Client: The target is the small subunit of nitrite reductase (NAD(P)H) from Micrococcales.

Target sequence: MATAVLERLISAPTDGAQGAWREICPLDELEPLWGEAALLHGAQIALVRLPDDRVLAVDHWDPRAQANVMARGIVGSAEGRTTLASPIYKQVYDLETGECVSEPGPPLTTYPVRVASGQVQVFL

Starting binder: QSFVEELIENFRDFFVLMLRENPNRSKREIVAWQLDVVSELLKAGRITEDEAEELREELRKLLQ

Predicted starting complex, target first:
């Protein structure tokens, strides 16, 4: 199943000072190399499951296109890096670091991700 | 060229790349993915409703 945008409304503290591991979905709901977007605690996040079952998370916001589209990009590899190319302008980001490697520009924020007991969790 | 014409060109290029990189995906799946992108551009206020419909019409032509 292509996972729909998952929303989990988390009790919102007024200042948001503490991060926590947020449960998103079972790993089995993510299709490898087919990005999914999630809305967590006010942040829109692009999730990418790799063929080895690692999951990477970056901002869904594309700073060049100024729209939440990064989950719809092309996952690839270059020089040992796992990459994500924008679905609009094709600028390329390193998914591990968030660095834009194809042109000058701001990086994407990255988020810690783990898989625990078959559940994808993101720290934010 | 206009912003919408640039987007149409970019979406066509992306369609070709997606087909090449995802040989197990149908044209219909790729177009559905791109229609989501059009909807996000509209939601973000980067295109008008008329421009979104123009983009959707061009994307649907890729299925023909």
């Amino acid at each position: 199943m292509a996972t729909a945008v998952l929303e989990r409304l988390i009790s919102a503290p007024t200042d948001g000072a503490q991060g926590a591991w947020r449960e998103i979905c079972p790993l089995d709901e993510l299709e490898p190399l087919w990005g999914e977007a999630a809305l967590l605690h006010g942040a829109q996040i692009a999730l990418v499951r790799l063929p080895d079952d690692r999951v990477l998370a970056v901002d869904h916001w594309d700073p060049r296109a100024q729209a939440n589209v990064m989950a719809r990009g092309i996952v690839g590899s270059a020089e040992g890096r796992t990459t994500l190319a924008s679905p609009i302008y094709k600028q390329v980001y390193d998914l591990e670091t968030g660095e834009c490697v194809s042109e000058p520009g701001p990086p994407l924020t990255t988020y810690p991700v783990r898989v625990a007991s078959g559940q994808v969790q993101v720290f934010l | 060229q206009s912003f919408v014409e640039e987007l149409i060109e970019n979406f066509r290029d992306f369609f070709v790349l997606m087909l090449r990189e995802n040989p197990n995906r149908s044209k219909r799946e790729i177009v559905a993915w791109q229609l989501d992108v059009v909807s996000e551009l509209l939601k973000a206020g980067r295109i008008t409703e008329d421009e979104a419909e123009e983009l959707r019409e061009e994307l649907r032509k890729l299925l023909q």

Consultant: All structures and binding effects discussed here are computed, not measured.

Client: What does R25D do? The binder's Arg25 sits in a loop, forming a salt bridge with target Glu31 and resting against target Trp34.

Consultant: Predicted affinity is lower than for the starting binder. Asp25 still touches Trp34 and hydrogen-bonds to it, but it puts a negative charge beside Glu31. Trading attraction for repulsion probably explains the loss.

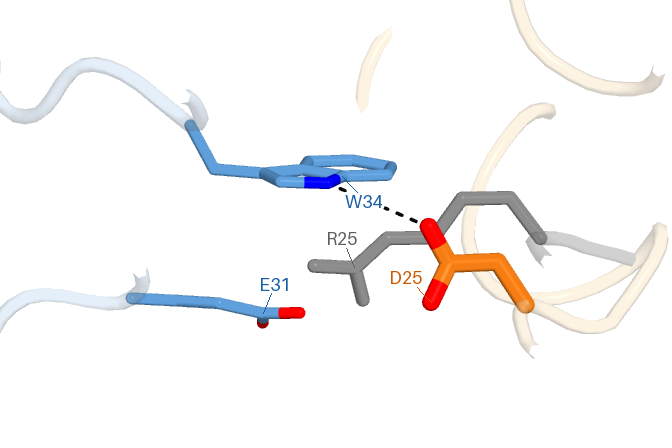
R25D beside target Glu31 and Trp34, with the old side chain gray, the new one orange and target residues blue. In every panel, a dashed line is a polar contact in that particular model; only those that persist from model to model count as bonds in the text.

Client: And V4L? Val4, in the binder's first helix, has no steady contact with the target.

Consultant: This mutant has higher predicted affinity and becomes the best design so far. Leu4 makes no steady contact either, so the interface doesn't explain the gain. Leucine generally suits a helix better than valine, which may help.

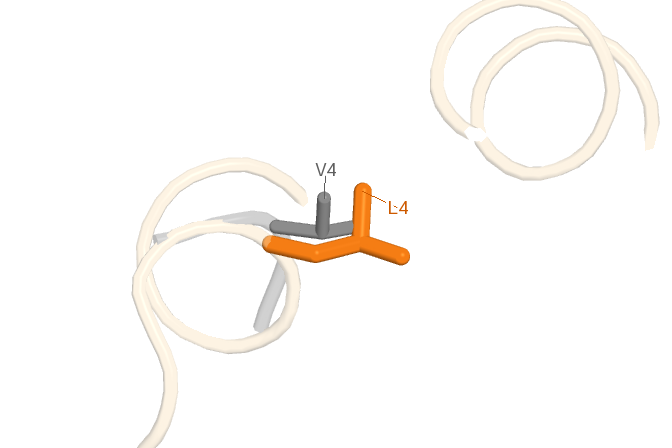
V4L, with no target residue near enough to draw.

Client: With Leu4 carried forward, what about N22D? The binder's loop residue Asn22 lies against target Trp34.

Consultant: Predicted affinity is much lower. Asp22 only grazes Trp34, although binder Phe11 gains contact with target Ile88. A charged group, which is costly to strip of water, may be a poor fit beside this aromatic ring.

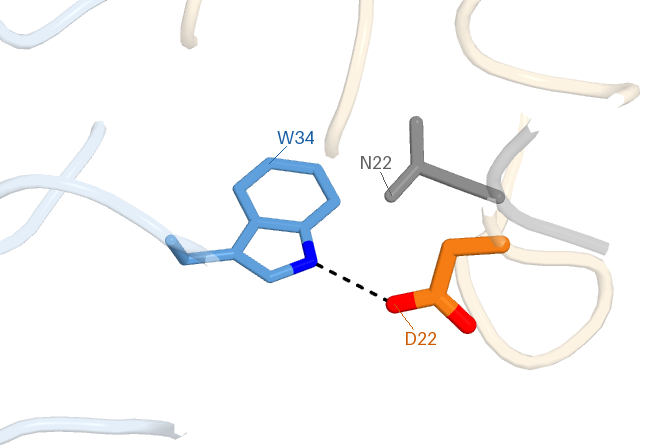
N22D beside target Trp34.

Client: How does L7F fare? Leu7, in the binder's first helix, just brushes target Ile88 and Tyr89.

Consultant: It lowers predicted affinity. Phe7 settles against Ile88, while binder Leu17 shifts from target Ile74 to target Lys90. That rearrangement may cost more than the new contact provides.

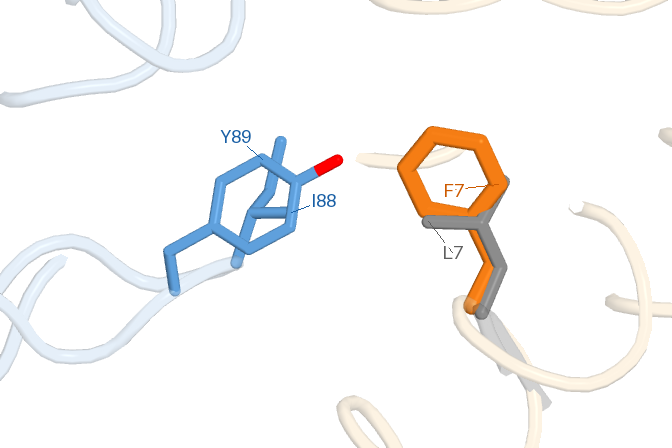
L7F near target Ile88 and Tyr89.

Client: R25K/R46I changes two binder loop residues. Arg25 contacts target Glu31 and Trp34, and Arg46 leans on target Gln66. What happens?

Consultant: The pair gives lower predicted affinity than the best design so far. Lys25 keeps both the salt bridge and the Trp34 contact, while Ile46 scarcely reaches target Ala65 and Gln66. Looser packing at position 46 is a plausible cause, but the two effects can't be separated.

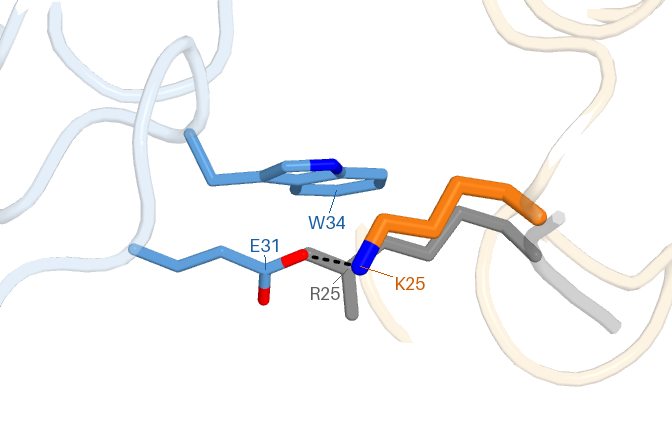
R25K beside target Glu31 and Trp34.

Client: What about E40M? Glu40, in the binder's second helix, sits against target Asn68 and Val69.

Consultant: Predicted affinity is about the same, so Glu40 stays. Met40 touches target Val5, His60, Val69 and Arg72. Other contacts form too, but binder Val37 loses target Ile88 and binder Arg46 loses target Gln66. The gains and losses may cancel.

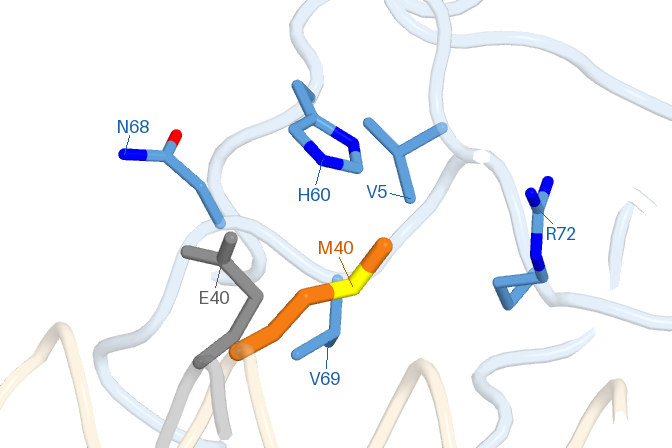
E40M among target Val5, His60, Asn68, Val69 and Arg72.

Client: R25T replaces the binder arginine that pairs with target Glu31 and lies on target Trp34. How does it compare?

Consultant: Its predicted affinity is much lower. Thr25 retains the Trp34 contact, but a short, neutral side chain cannot form the salt bridge, which suggests that the charge pair matters.

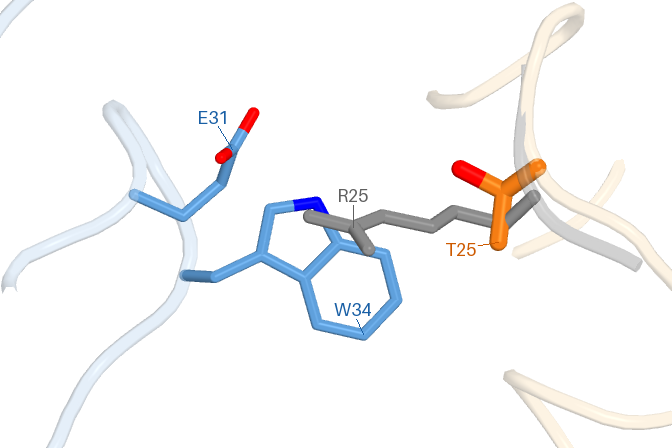
R25T beside target Glu31 and Trp34.

Client: And N10M/R46N? Asn10, in the binder's first helix, hydrogen-bonds to the backbone of target Ile88, and binder Arg46 touches target Gln66.

Consultant: Together they lower predicted affinity sharply. Met10 rests on target Tyr89 without that hydrogen bond, while Asn46 bonds to the backbone of target Ala65 and Gln66. The lost Asn10 bond, the lost arginine packing or both could be responsible.

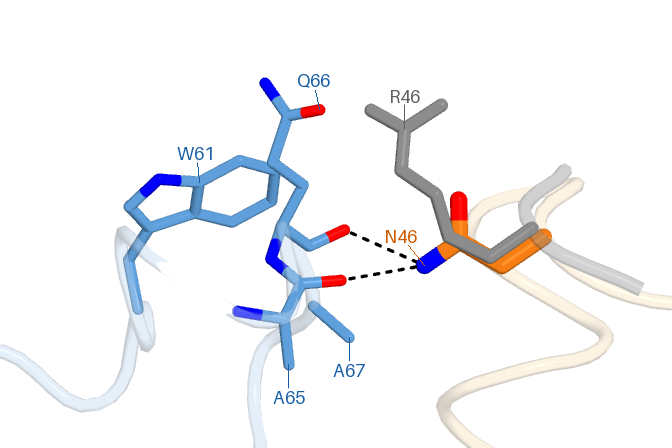
R46N near target Trp61, Ala65, Gln66 and Ala67.

Client: What does R25E/E40D do? Binder Arg25 meets target Glu31 and Trp34, and binder Glu40 meets target Asn68 and Val69.

Consultant: Predicted affinity is far lower. The mutant has no reliable modelled placement on the target, so its contacts are unknown. Repulsion between Glu25 and Glu31 is a reasonable guess, and the shorter Asp40 may contribute.

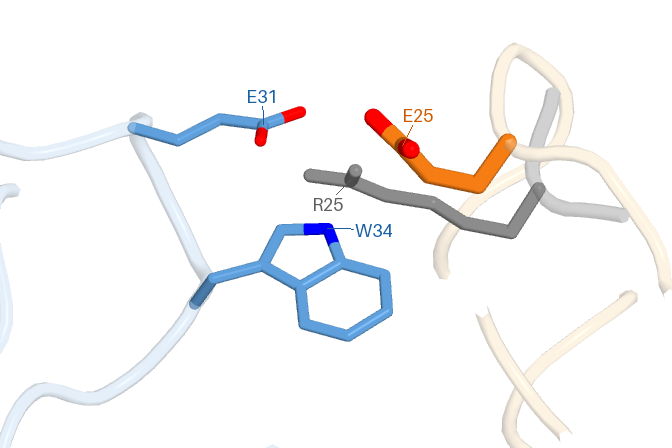
R25E with target Glu31 and Trp34.

Client: How about R46F alone, at the binder loop position that touches target Gln66?

Consultant: This mutant also comes out much lower in predicted affinity, and how it would dock is uncertain, so no contacts explain the result. A rigid, nonpolar ring may substitute poorly for flexible, charged arginine beside a polar target residue.

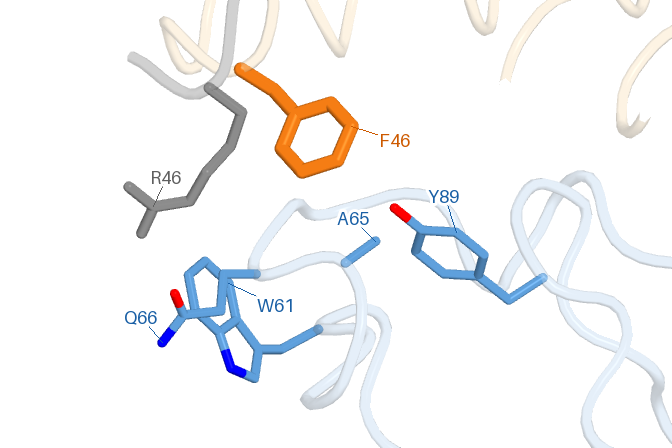
R46F with target Trp61, Ala65, Gln66 and Tyr89.

Client: Phe14, in the binder's first helix, covers target Gly73, Ile74 and Pro87. What follows from F14E?

Consultant: Much lower predicted affinity. Glu14 still touches Ile74 and gains a salt bridge with target Lys90, but binder Leu17 loses Ile74, and binder Val37 loses target Val69 and Ile88. The new charge pair apparently cannot pay for putting a carboxylate on a largely nonpolar patch.

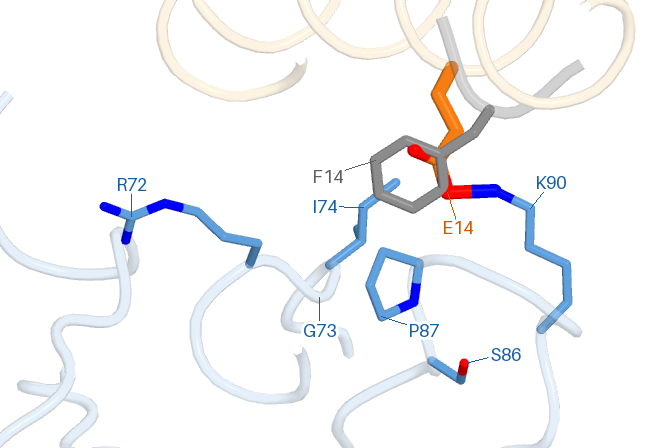
F14E among target Gly73, Ile74, Pro87, Lys90 and their neighbors.

Client: And R25M, in place of the binder arginine that engages target Glu31 and Trp34?

Consultant: Predicted affinity is far lower. Met25 lies against Trp34 without a salt bridge, and binder Met18 loses its own Trp34 contact. Length alone seems insufficient. Aspartate's smaller penalty at this position suggests that charge isn't everything either, and its hydrogen bond to Trp34 may partly compensate.

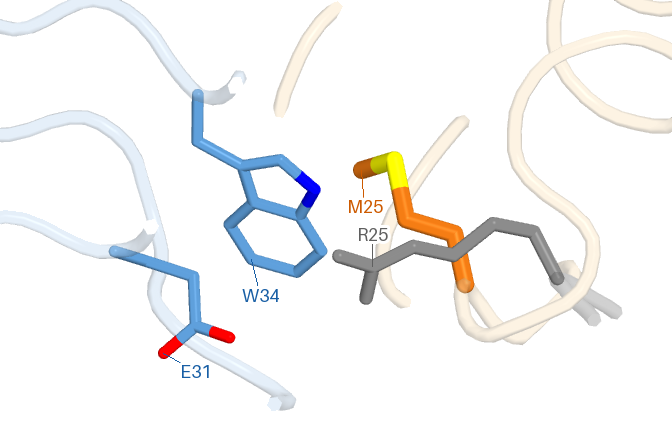
R25M beside target Glu31 and Trp34.

Client: What about L41W/R46A? Leu41, in the binder's second helix, touches target Ile88, and binder Arg46 touches target Gln66.

Consultant: The double mutant has much lower predicted affinity and no dependable modelled complex. Tryptophan might crowd Ile88, and alanine might not reach Gln66, but neither mutation can be singled out.

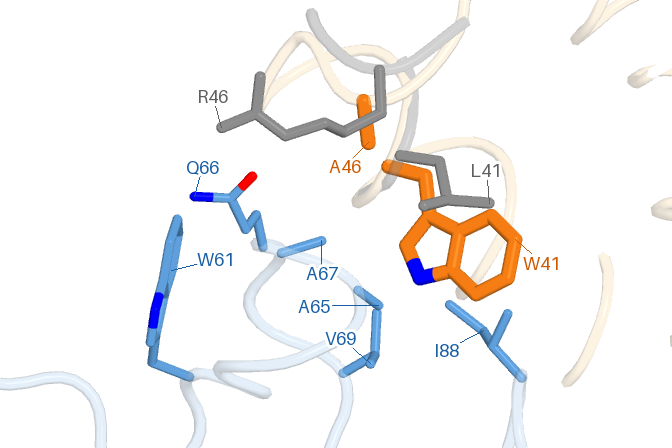
L41W/R46A laid onto the earlier design's pose, near target residues including Gln66, Val69 and Ile88.

Client: E40D/A44D alters the binder's second helix, where Glu40 contacts target Asn68 and Val69, and Ala44 contacts target Ala67. How does it do?

Consultant: Predicted affinity is lower. Asp44 hydrogen-bonds to both the backbone and side chain of Asn68, but Asp40 only skims the target, and binder Val37 loses target Ile88. The added bonds may not make up for the lost packing.

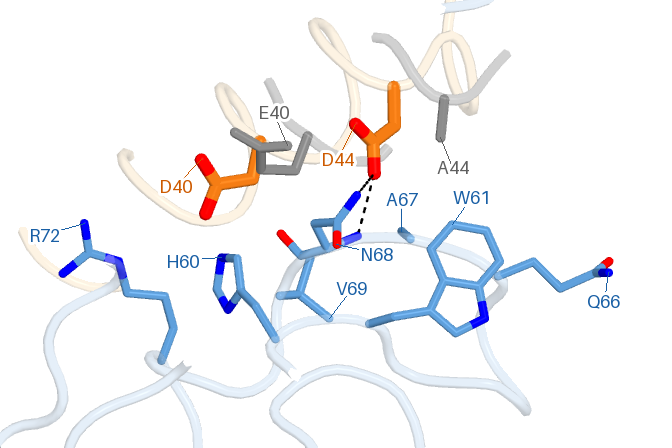
E40D/A44D near target residues including His60, Ala67, Asn68, Val69 and Arg72.

Client: What does N22Y do to the binder loop, where Asn22 rests against target Trp34?

Consultant: It gives higher predicted affinity and joins V4L in the best design so far. Tyr22 nestles against target Leu33, Trp34 and Ile74, and hydrogen-bonds to the backbone of target Leu33 and Val75. Binder Leu17 loses its Ile74 contact. Tyrosine probably suits this site because its ring covers nonpolar surface while its hydroxyl reaches backbone groups.

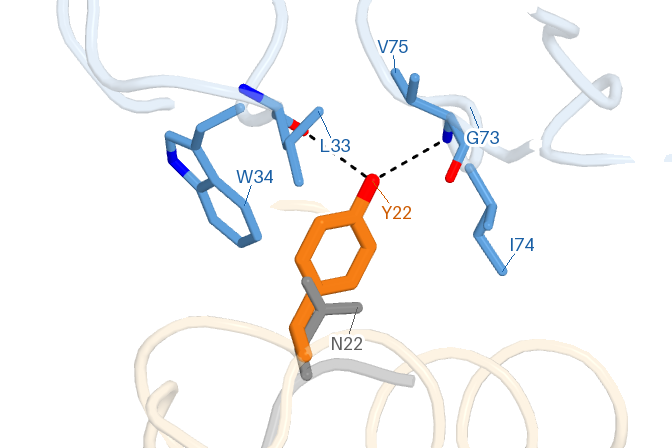
N22Y among target Leu33, Trp34, Gly73, Ile74 and Val75.

Client: On that design, what about L17D/W33F? Leu17, in the binder's first helix, now touches target Lys90. Trp33, in its second helix, touches target Trp34, Gly35 and Arg72.

Consultant: Predicted affinity is higher again, and both mutations are carried forward. Asp17 forms a salt bridge with Lys90, while Phe33 keeps the Trp34 and Arg72 contacts and gives up Gly35. The charge pair is an appealing explanation, but the smaller ring could also contribute.

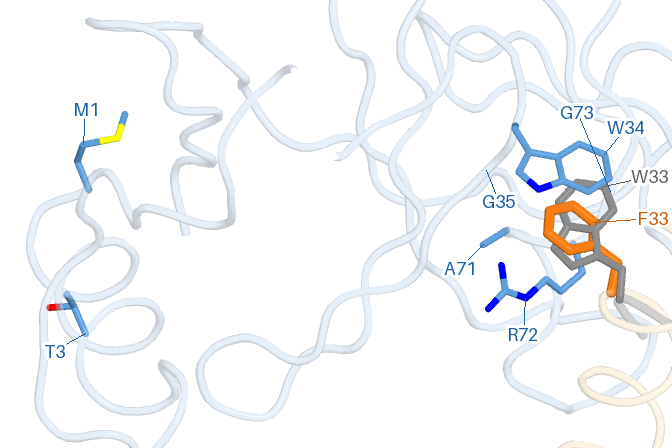
W33F near target residues including Trp34, Gly35 and Arg72.

Client: How does E40D fare by itself? Binder Glu40 still lies against target Asn68 and Val69.

Consultant: Compared with the best design so far, predicted affinity is lower. Asp40 makes only glancing contacts, and binder Arg46 moves its hydrogen bond from the backbone of target Gln66 to that of target Ala65. Since methionine is tolerated in the earlier design, reach seems more important here than charge.

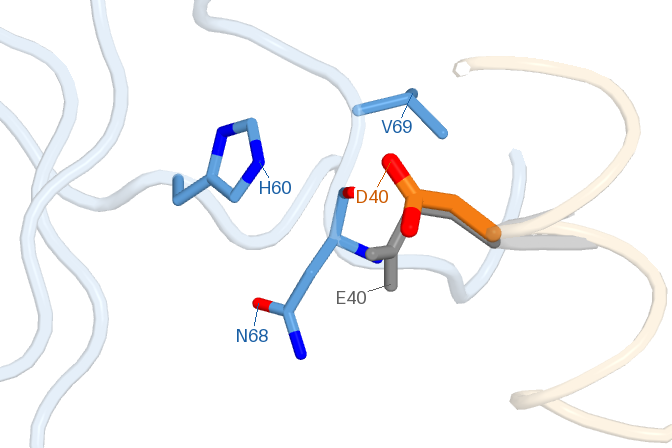
E40D beside target His60, Asn68 and Val69.

Client: And D13A? Asp13, in the binder's first helix, forms a salt bridge with target Lys90 in the starting design but now hardly touches it.

Consultant: Predicted affinity is essentially unchanged, and Asp13 stays. Ala13 has similarly faint contact with Lys90. With binder Asp17 pairing with that lysine, the charge at position 13 may be dispensable.

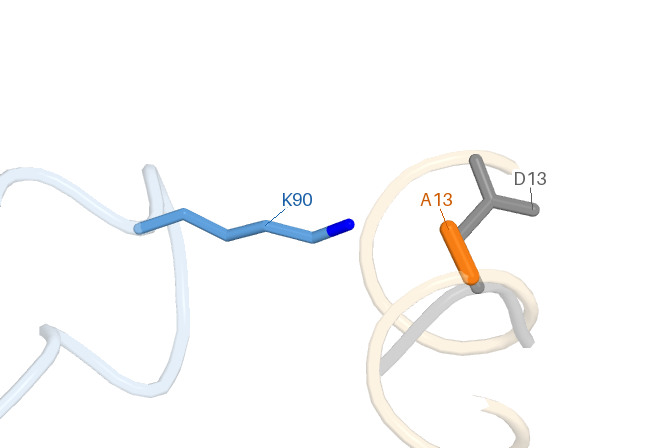
D13A near target Lys90.

Client: What about F14I? Binder Phe14 now contacts target Gly73, Ile74, Pro87 and Lys90.

Consultant: Predicted affinity holds about level, so Phe14 is kept. Ile14 preserves all those contacts except Gly73. Taken with the glutamate result, this suggests that the position needs a hydrophobic side chain, though not necessarily a ring.

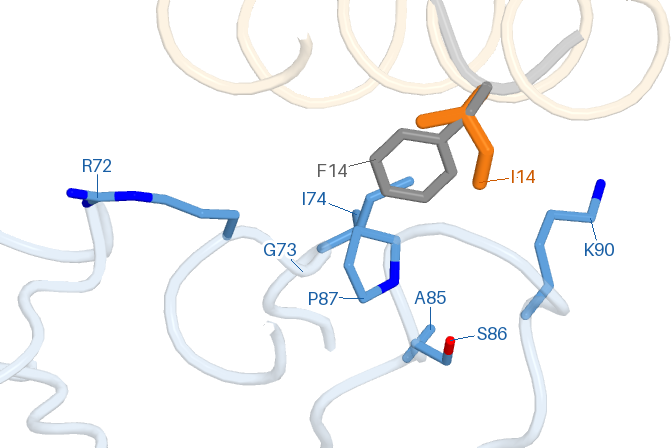
F14I among target Gly73, Ile74, Pro87, Lys90 and their neighbors.

Client: Which design is best overall?

Consultant: The V4L/L17D/N22Y/W33F mutant, whose predicted affinity is much higher than the starting binder's and whose interface is modelled with confidence.

Final sequence: QSFLEELIENFRDFFVDMLREYPNRSKREIVAFQLDVVSELLKAGRITEDEAEELREELRKLLQ

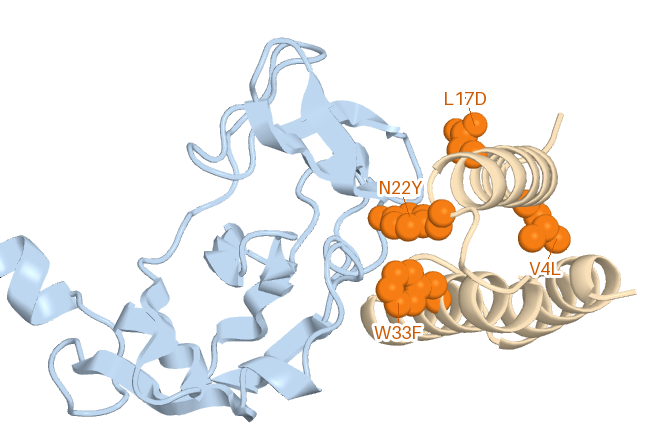
The final complex, with the target pale blue, the binder pale orange and side chains that differ from the start as orange spheres.

Client: So what does this target want from a binder?

Consultant: The predictions favor a hydrophobic center with well-placed polar partners around it. Binder Phe14, or isoleucine there, covers target Ile74 and Pro87. Binder Met18 and Phe33 meet target Trp34, and binder Val37 and Leu41 meet target Ile88. Tyrosine at binder position 22 adds both packing and backbone hydrogen bonds. Away from the contacts, leucine is favored over valine at binder position 4.

The modelled salt bridges join binder Arg25 to target Glu31, binder Asp17 to target Lys90, and binder Asp36 to target Arg72, with the strongest evidence for Arg25. The predictions also favor a long side chain at binder position 40 and keeping binder Arg46 beside target Gln66. Binder Asn10, bonded to the backbone of target Ile88, looks worth keeping, though its effect isn't isolated.

On the binder, they argue against acidic residues at positions 14, 22 and 25, neutral replacements for Arg25, aspartate at 40, and phenylalanine at 7 or 46. An added salt bridge or hydrogen bond is not enough to raise predicted affinity when good packing is lost along with it.